Biochemist: An isoleucine on a helix rich in glutamates marks this site on a SnoaL-like domain-containing protein from Gammaproteobacteria.

The target sequence is: MDKVEIVKTLWSKFSSGDYEGSRPLFSEKLEIVWPTSREYYESVEEFIAVNEIFGKDWTFEIRHVENTGSEGVISIVYVTSPSWPNSFYATSVFTFSLHQIVRMETYWAFEDGQPEWRQGLSKVY

The starting minibinder, 63 residues long, is: NEEIEMAARWLRRQLRRIERELREVDPGDEKRRKQLELMLRILYRFMRRFARRNGMTLEEVVG

Here is the predicted structure of the unmutated complex.
């Protein structure tokens, strides 16, 4: 399976709440890094557990998935849940080895309102 | 504050769900039981950090 399809499969399983089903996509020597909040997870077990804590009502809508080289993929997904009022964008940089994800670096961006100091200067959609 | 209270309610809902799942897990499903126990440890770590950050006791967060 090519690496772009692996990443699409990951987000499809996440959107269906099947976090355990994503396990084969990851290497046992996995690094999950969230630079925005300066958090990390060192195993697929921890990463699956954290997503199971967040629950299964999250949707991960793919906006972009692209190769960044022979062993890299970048994705951008829009993340929502009916149980949480805010939405998120997640930009993830994946590093592969032996057709498995060895590093997933996710930059979370909270969907927020136009800052007050820019009201009247930029258009809002 | 309303955002803090919403977050605390959300954390409590996750805690109640995970505790219920742990009570209901099939006795032979050791893998799922261990996963739920890990989830519970991580969630308590989150709740302790949340309590400290917001000037609450853990008891106030847990409810």
């Amino acid at each position: 399976m090519d690496k772009v399809e692996i990443v699409k499969t990951l987000w499809s399983k996440f959107s269906s709440g099947d976090y355990e089903g994503s396990r084969p996509l990851f290497s046992e020597k996995l690094e999950i890094v969230w630079p925005t909040s300066r958090e990390y997870y060192e195993s697929v077990e921890e990463f699956i557990a954290v997503n199971e804590i967040f629950g299964k009502d999250w949707t991960f809508e793919i906006r972009h998935v692209e190769n960044t080289g022979s062993e890299g993929v970048i994705s951008i997904v829009y993340v929502t849940s009916p149980s949480w009022p805010n939405s998120f964008y997640a930009t993830s940089v994946f590093t592969f080895s032996l057709h498995q994800i060895v590093r997933m670096e996710t930059y979370w961006a909270f969907e927020d309102g136009q800052p007050e100091w820019r009201q009247g200067l930029s258009k809002v959609y | 504050n309303e955002e803090i209270e919403m977050a605390a309610r959300w954390l409590r809902r996750q805690l109640r769900r995970i505790e219920r799942e742990l009570r209901e897990v099939d006795p032979g499903d050791e893998k799922r039981r261990k996963q739920l126990e890990l989830m519970l440890r991580i969630l308590y770590r989150f709740m302790r950090r949340f309590a400290r950050r917001n000037g609450m006791t853990l008891e106030e967060v847990v409810g």

Structural biologist: Every structure and outcome here is a computed prediction, with no assay behind it.

Biochemist: What does Ile42Val do in the binder's second helix?

Structural biologist: It is predicted to bind worse. Valine still meets target Ile53, but being a carbon shorter, it probably covers that hydrophobic surface less fully.

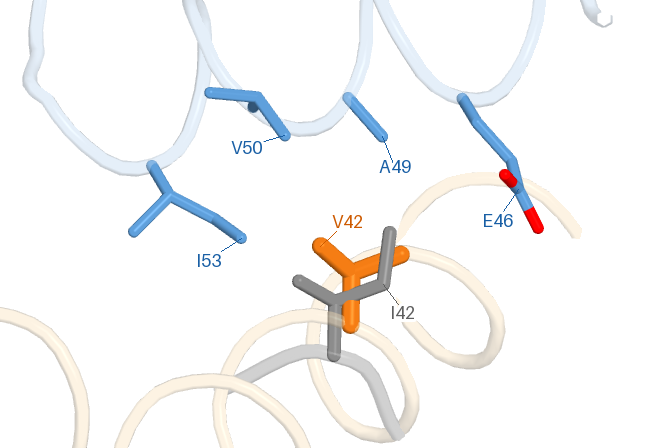
Ile42Val near target Val50 and Ile53, with the old side chain gray, the new one orange and target residues blue. Only one of the repeated predictions is pictured each time, with dashes for its possible hydrogen bonds; only those that persist from model to model count as bonds in the text.

Biochemist: And Trp10Phe+Arg13Leu+Arg32His?

Structural biologist: Predicted binding is weaker. On the first helix, Phe10 keeps tryptophan's contacts with target Phe54 and Trp84 and adds Trp58. The arginines' faint contacts with target Ser83 and Glu52 disappear, but no single replacement can be blamed.

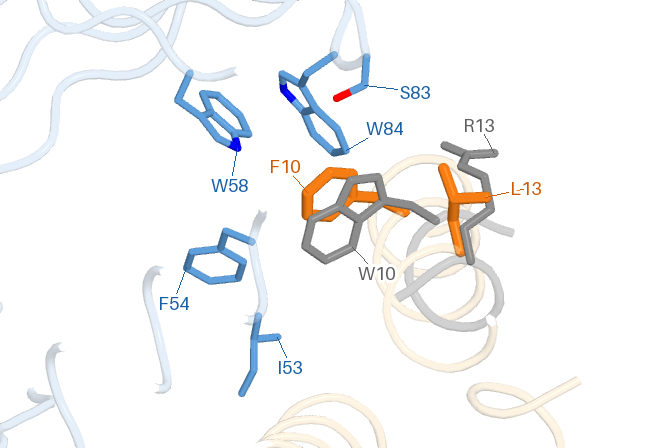
Trp10Phe+Arg13Leu near target Phe54, Trp58, Ser83 and Trp84.

Biochemist: What about Arg17Met+Lys31Arg+Leu38Tyr?

Structural biologist: This mutant is predicted to bind much worse, and cannot be placed reliably. Beforehand, Arg17 hydrogen-bonds to the target backbone at Glu52 and Ile53, Lys31 pairs with target Glu20, and Leu38 lies against target Glu45 and Ala49. Disturbing any of these could matter.

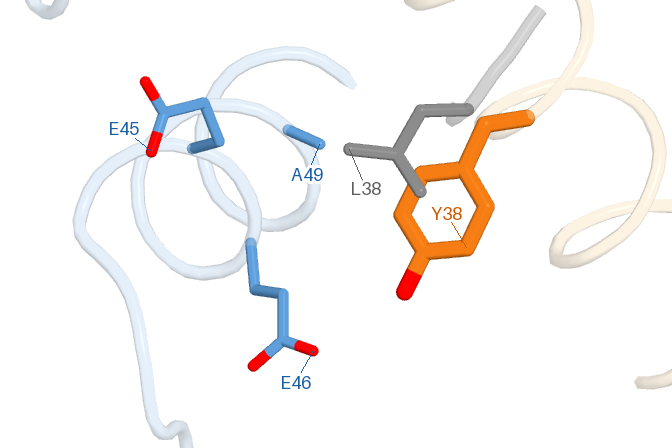
Leu38Tyr near target Glu45, Glu46 and Ala49.

Biochemist: How does Arg13His+Gln35Met fare?

Structural biologist: It is predicted to bind more tightly and becomes the running best. Gln35 only grazes the target, whereas Met35 settles against target Glu45, Ile48 and Ala49. His13 makes no lasting contact, so the added nonpolar packing is a plausible cause, though it is not isolated.

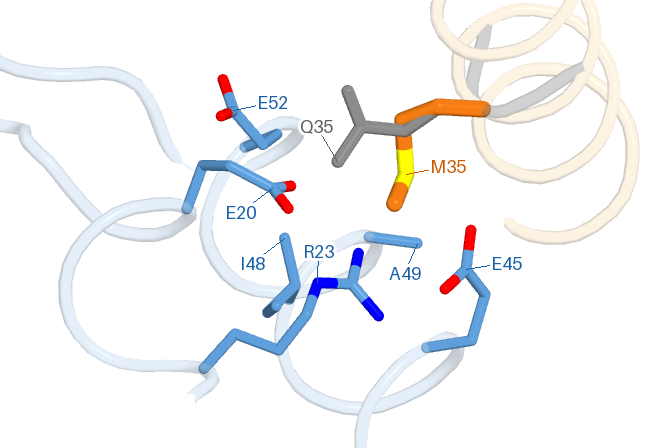
Gln35Met near target Glu45, Ile48 and Ala49.

Biochemist: What comes of adding Ile18Gln+Lys31Arg+Phe46Leu?

Structural biologist: Predicted binding is far weaker, with no dependable bound arrangement. Ile18 rests on target Ile53 and Phe46 on target Val50, so making one polar and the other smaller may cost hydrophobic contact. The partner of target Glu20 changes too.

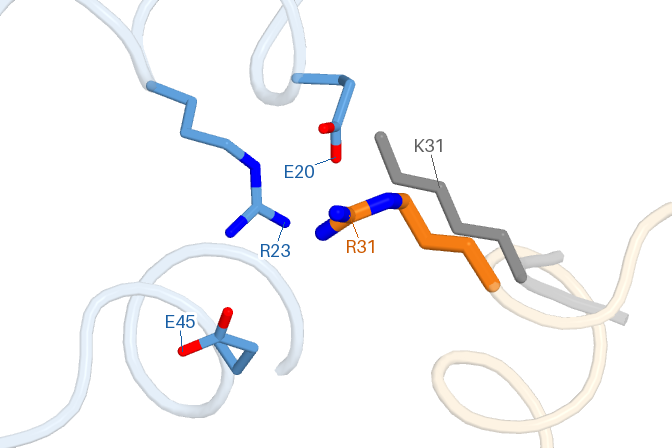
Lys31Arg near target Glu20, Arg23 and Glu45.

Biochemist: And Trp10Phe alone?

Structural biologist: That is predicted to be helpful, and it is carried forward. The smaller ring reaches target Trp58 as well as Phe54 and Trp84, perhaps fitting this aromatic cluster better. The gain comes even though binder Phe46 leaves target Val50, binder Arg49 loses its salt bridge to target Glu39, and binder Arg32 nears the like-charged target Lys56.

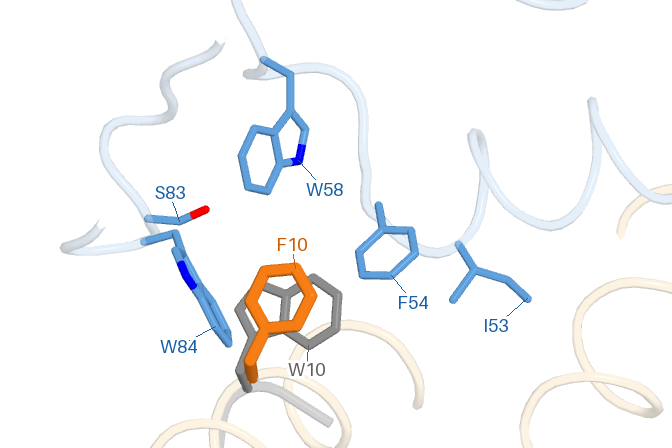
Trp10Phe near target Phe54, Trp58 and Trp84.

Biochemist: What happens with Phe10Leu+Arg17Lys+Lys31Tyr?

Structural biologist: The mutant is predicted to bind more weakly. Leu10 retains only Trp84 of the target's aromatic cluster, and Lys17 loses arginine's backbone hydrogen bonds. Tyr31 trades a salt bridge for hydrogen bonds to target Glu20 and Arg23, apparently too little to compensate.

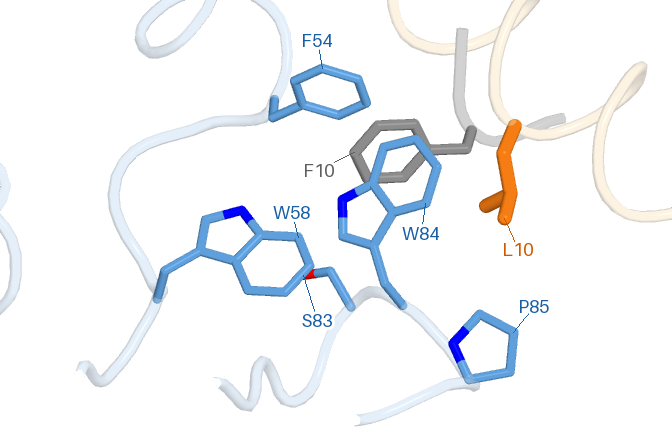
Phe10Leu near target Phe54, Trp58 and Trp84.

Biochemist: What does Arg17Met do by itself?

Structural biologist: It is predicted to destabilize the complex greatly. Arginine's guanidinium group donates hydrogen bonds to the backbone of target Glu52 and Ile53. Methionine's side chain has no donor and finds no stable contact, suggesting that those bonds anchor the first helix.

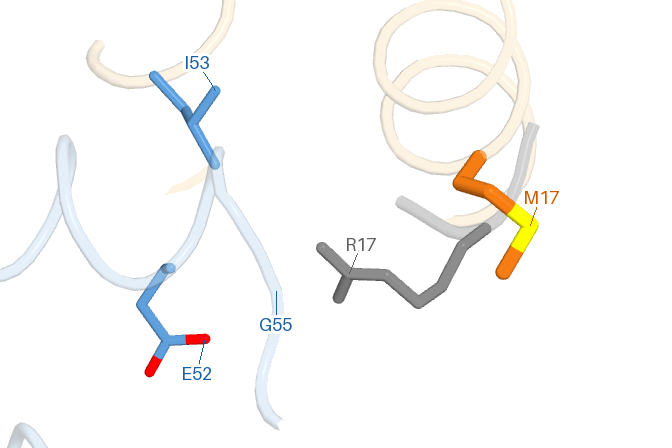
Arg17Met near target Glu52, Ile53 and Gly55.

Biochemist: And Met6Leu+Met39Leu+Ile42Val?

Structural biologist: Predicted binding is much weaker, and the binder's placement becomes uncertain. In the running best, Met6 touches target Trp84 and Pro85, while Met39 spans target Ala49, Glu52 and Ile53. Branched leucine may not follow methionine's flexible path, and Ile42Val is already unfavorable alone.

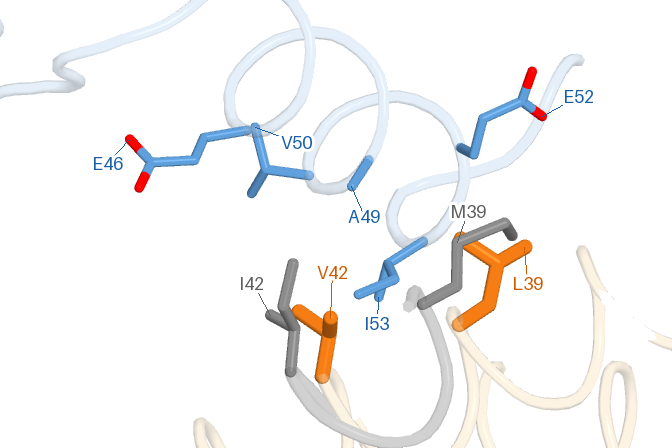
Met39Leu+Ile42Val near target Ala49, Val50, Glu52 and Ile53.

Biochemist: How about Phe10Trp+Gln14Lys+Phe46Trp?

Structural biologist: It is predicted to bind better, making it the running best. Where glutamine only brushes the surface, Lys14 lies along target Ile53 and Phe54 and hydrogen-bonds to the latter's backbone. Trp46 covers target Val50, Ile53 and Phe54, which the smaller Phe46 does not steadily reach. Together they may outweigh Trp10's loss of target Trp58 and the packing lost by binder Met6 and Ile18.

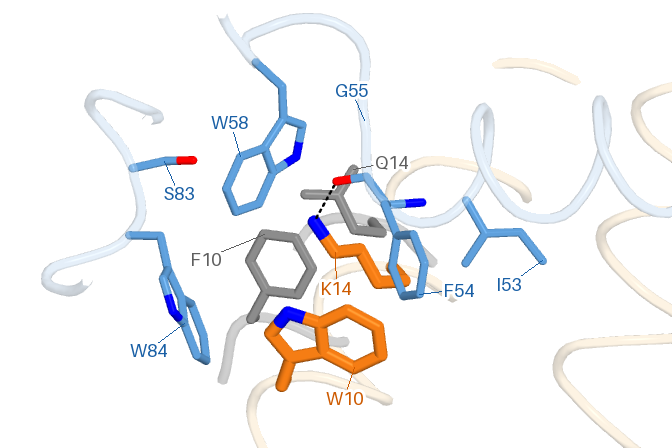
Phe10Trp+Gln14Lys near target Ile53, Phe54, Trp58 and Trp84.

Biochemist: What of Ile4Val+Ala8Met?

Structural biologist: The pair is predicted to be harmless, but brings no gain and is not kept. Neither first-helix position engages the target before or after.

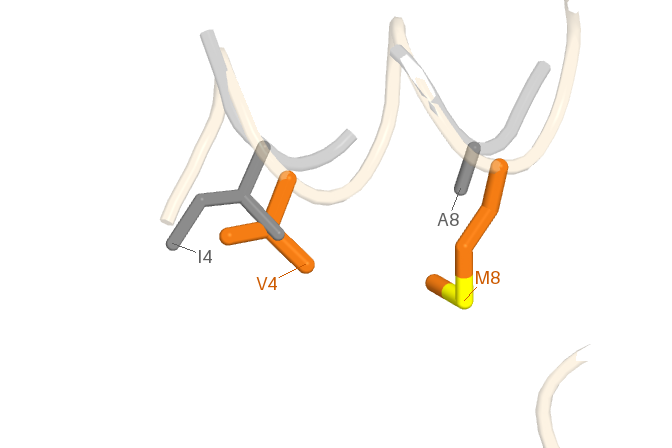
Ile4Val+Ala8Met, with no target residue near enough to draw.

Biochemist: And His13Arg+Leu43Ile?

Structural biologist: Predicted binding is about the same, so the running best stands. Position 13 stays unengaged, and either side chain at 43 only skims target Ile53. Binder Lys31 loses its salt bridge to target Glu20 without evident cost.

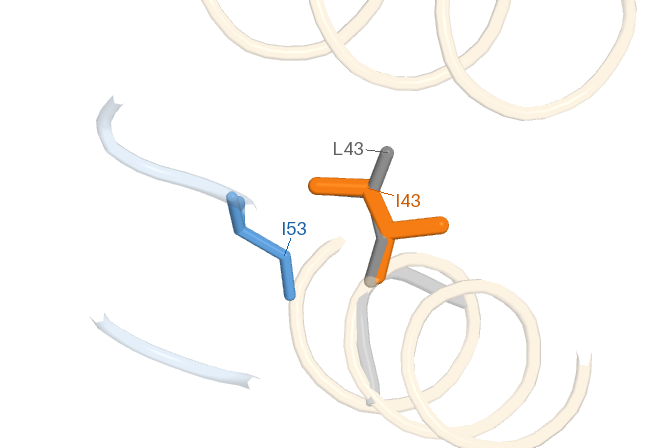
Leu43Ile near target Ile53.

Biochemist: Where does Ile18Thr+Ile42Met lead?

Structural biologist: To much weaker predicted binding. Ile42 sits on target Val50 and Ile53, while Met42 keeps Val50 but leaves Ile53 for Glu46 and Ala49. Thr18 also gives up a light touch on target Ile53. Poorer coverage there may be responsible, although binder Leu43 gains contact with it.

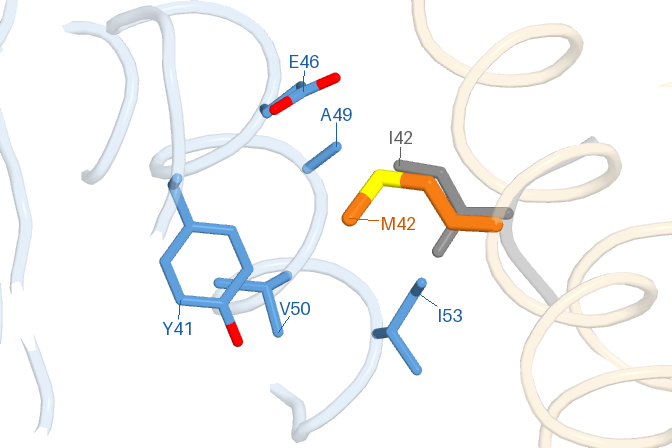
Ile42Met near target Glu46, Ala49, Val50 and Ile53.

Biochemist: What does Leu38Phe do?

Structural biologist: It is predicted to be harmful. The ring keeps leucine's contacts with target Glu45 and Ala49 and adds Glu46, but binder Lys31 and Met35 lose packing against target Glu20 and Ile48, respectively. The extra bulk may displace its neighbors along the second helix.

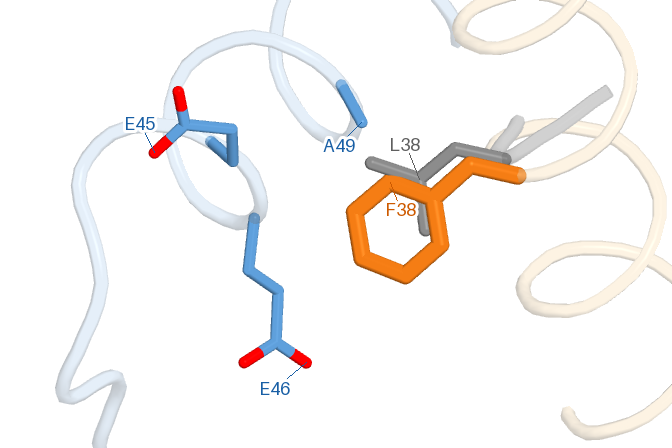
Leu38Phe near target Glu45, Glu46 and Ala49.

Biochemist: And Ile4Val+Ala8Met+His13Arg?

Structural biologist: This combination is predicted to bind worse, although each replacement appears in an earlier neutral mutant. Val4 and Met8 stay clear of the target, and Arg13 merely grazes target Ser83. The contacts do not explain the result.

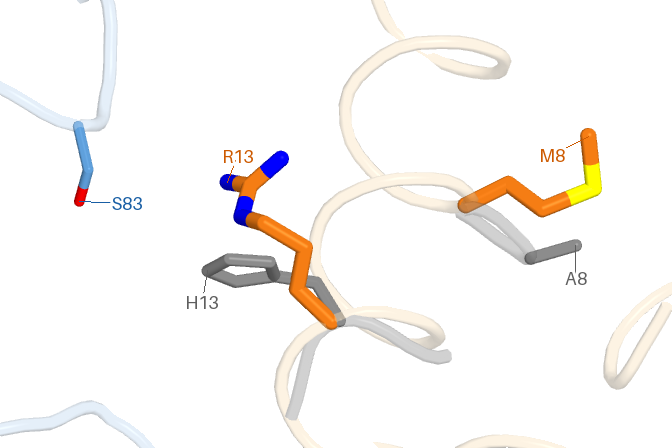
His13Arg+Ala8Met with target Ser83.

Biochemist: How does Leu38Arg fare?

Structural biologist: It is predicted to bind far more weakly, and no trustworthy complex emerges. Despite the nearby target glutamates, leucine's role seems to be a compact nonpolar fit against target Glu45 and Ala49, which a long, charged side chain would supply poorly.

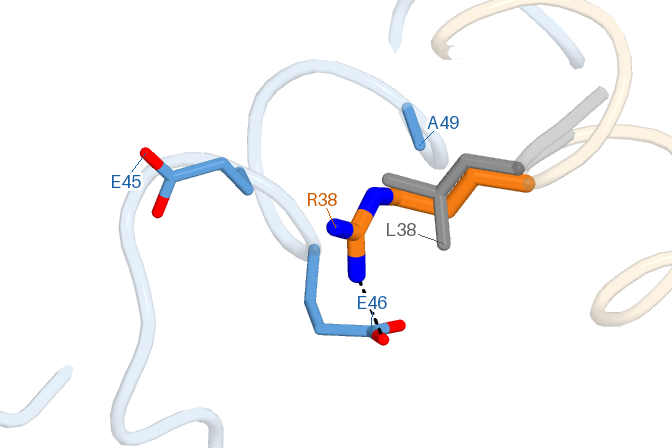
Leu38Arg near target Glu45, Glu46 and Ala49.

Biochemist: What about Ile18Val+Lys31Arg+Arg32Lys?

Structural biologist: Predicted binding is essentially unchanged, and the mutant is not kept. Arg31 preserves the salt bridge to target Glu20. Lys32 loses the bridge to target Glu52 but also escapes target Lys56, so the effects may cancel. Val18 withdraws from target Ile53 as binder Leu43 moves against it.

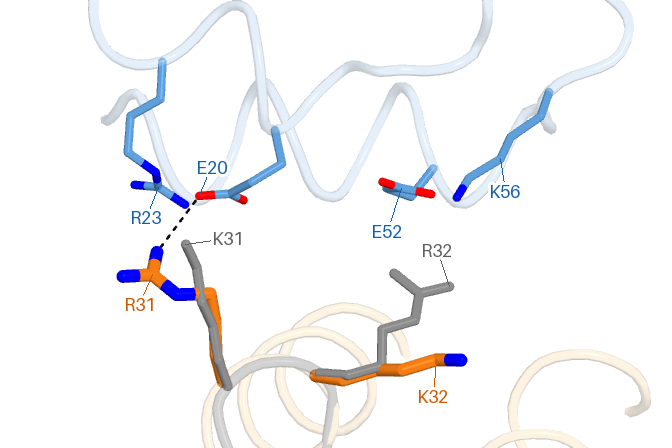
Lys31Arg+Arg32Lys near target Glu20, Arg23, Glu52 and Lys56.

Biochemist: And Leu38Phe+Leu43Phe?

Structural biologist: These are predicted to destabilize the complex severely, leaving its geometry unresolved. Phe38 is unfavorable alone, and another ring at 43, where leucine just reaches target Ile53, may add crowding.

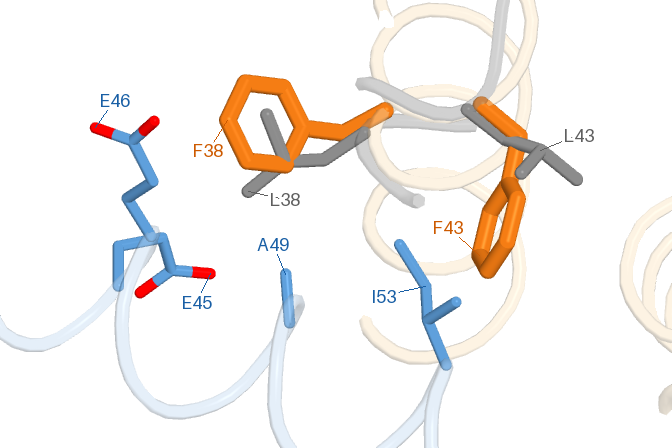
Leu38Phe+Leu43Phe laid onto the earlier design's pose, near target Glu45, Ala49 and Ile53.

Biochemist: What does Arg32Met do?

Structural biologist: It is predicted to bind worse. Methionine avoids target Lys56 but forfeits the salt bridge to target Glu52, and binder Lys31 loses packing against target Glu20. Since Lys32 also lacks that bridge in a neutral mutant, positive charge may matter more than the specific pairing.

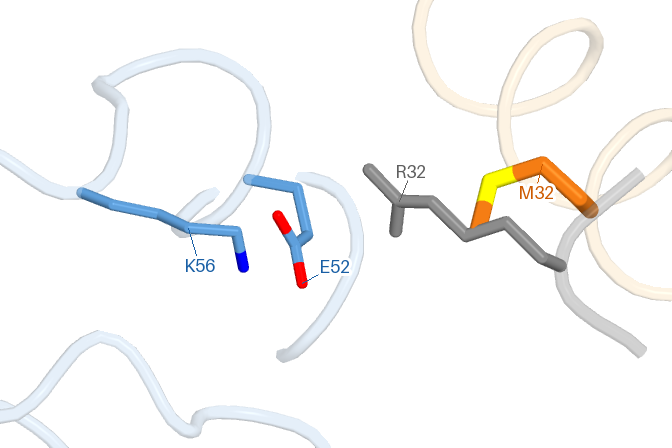
Arg32Met near target Glu52 and Lys56.

Biochemist: Which design is best overall?

Structural biologist: The one carrying Arg13His+Gln14Lys+Gln35Met+Phe46Trp, with tryptophan restored at position 10. It is predicted to bind far better than the start, with a confidently modelled interface.

Its sequence is: NEEIEMAARWLRHKLRRIERELREVDPGDEKRRKMLELMLRILYRWMRRFARRNGMTLEEVVG

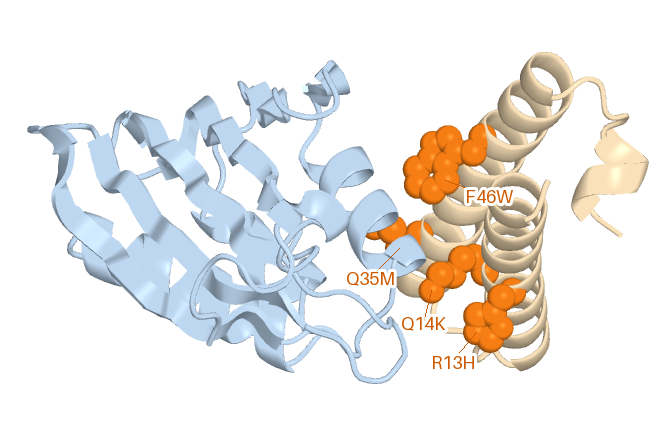
The final complex, with the target pale blue, the binder pale orange and side chains that differ from the start as orange spheres.

Biochemist: So what does this target want from a binder?

Structural biologist: The predictions favor hydrophobic coverage of target Ile53 and its neighbors Ala49, Val50 and Phe54. The binder's second helix supplies it with flexible Met35 and Met39, compact Leu38, branched Ile42 and broad Trp46. On the first helix, they favor an aromatic ring at 10 against target Phe54 and Trp84, and Arg17 and Lys14 as donors to the target backbone, though Lys14, Met35 and Trp46 are supported only in combinations. Around that core, binder Lys31, Arg32 and Arg45 offer positive charge to target Glu20, Glu52 and Glu46.

The predictions argue against removing Arg17, shortening Ile42, adding bulk or charge at 38, or making 32 neutral. Even an added contact can accompany weaker predicted binding when neighboring side chains lose theirs.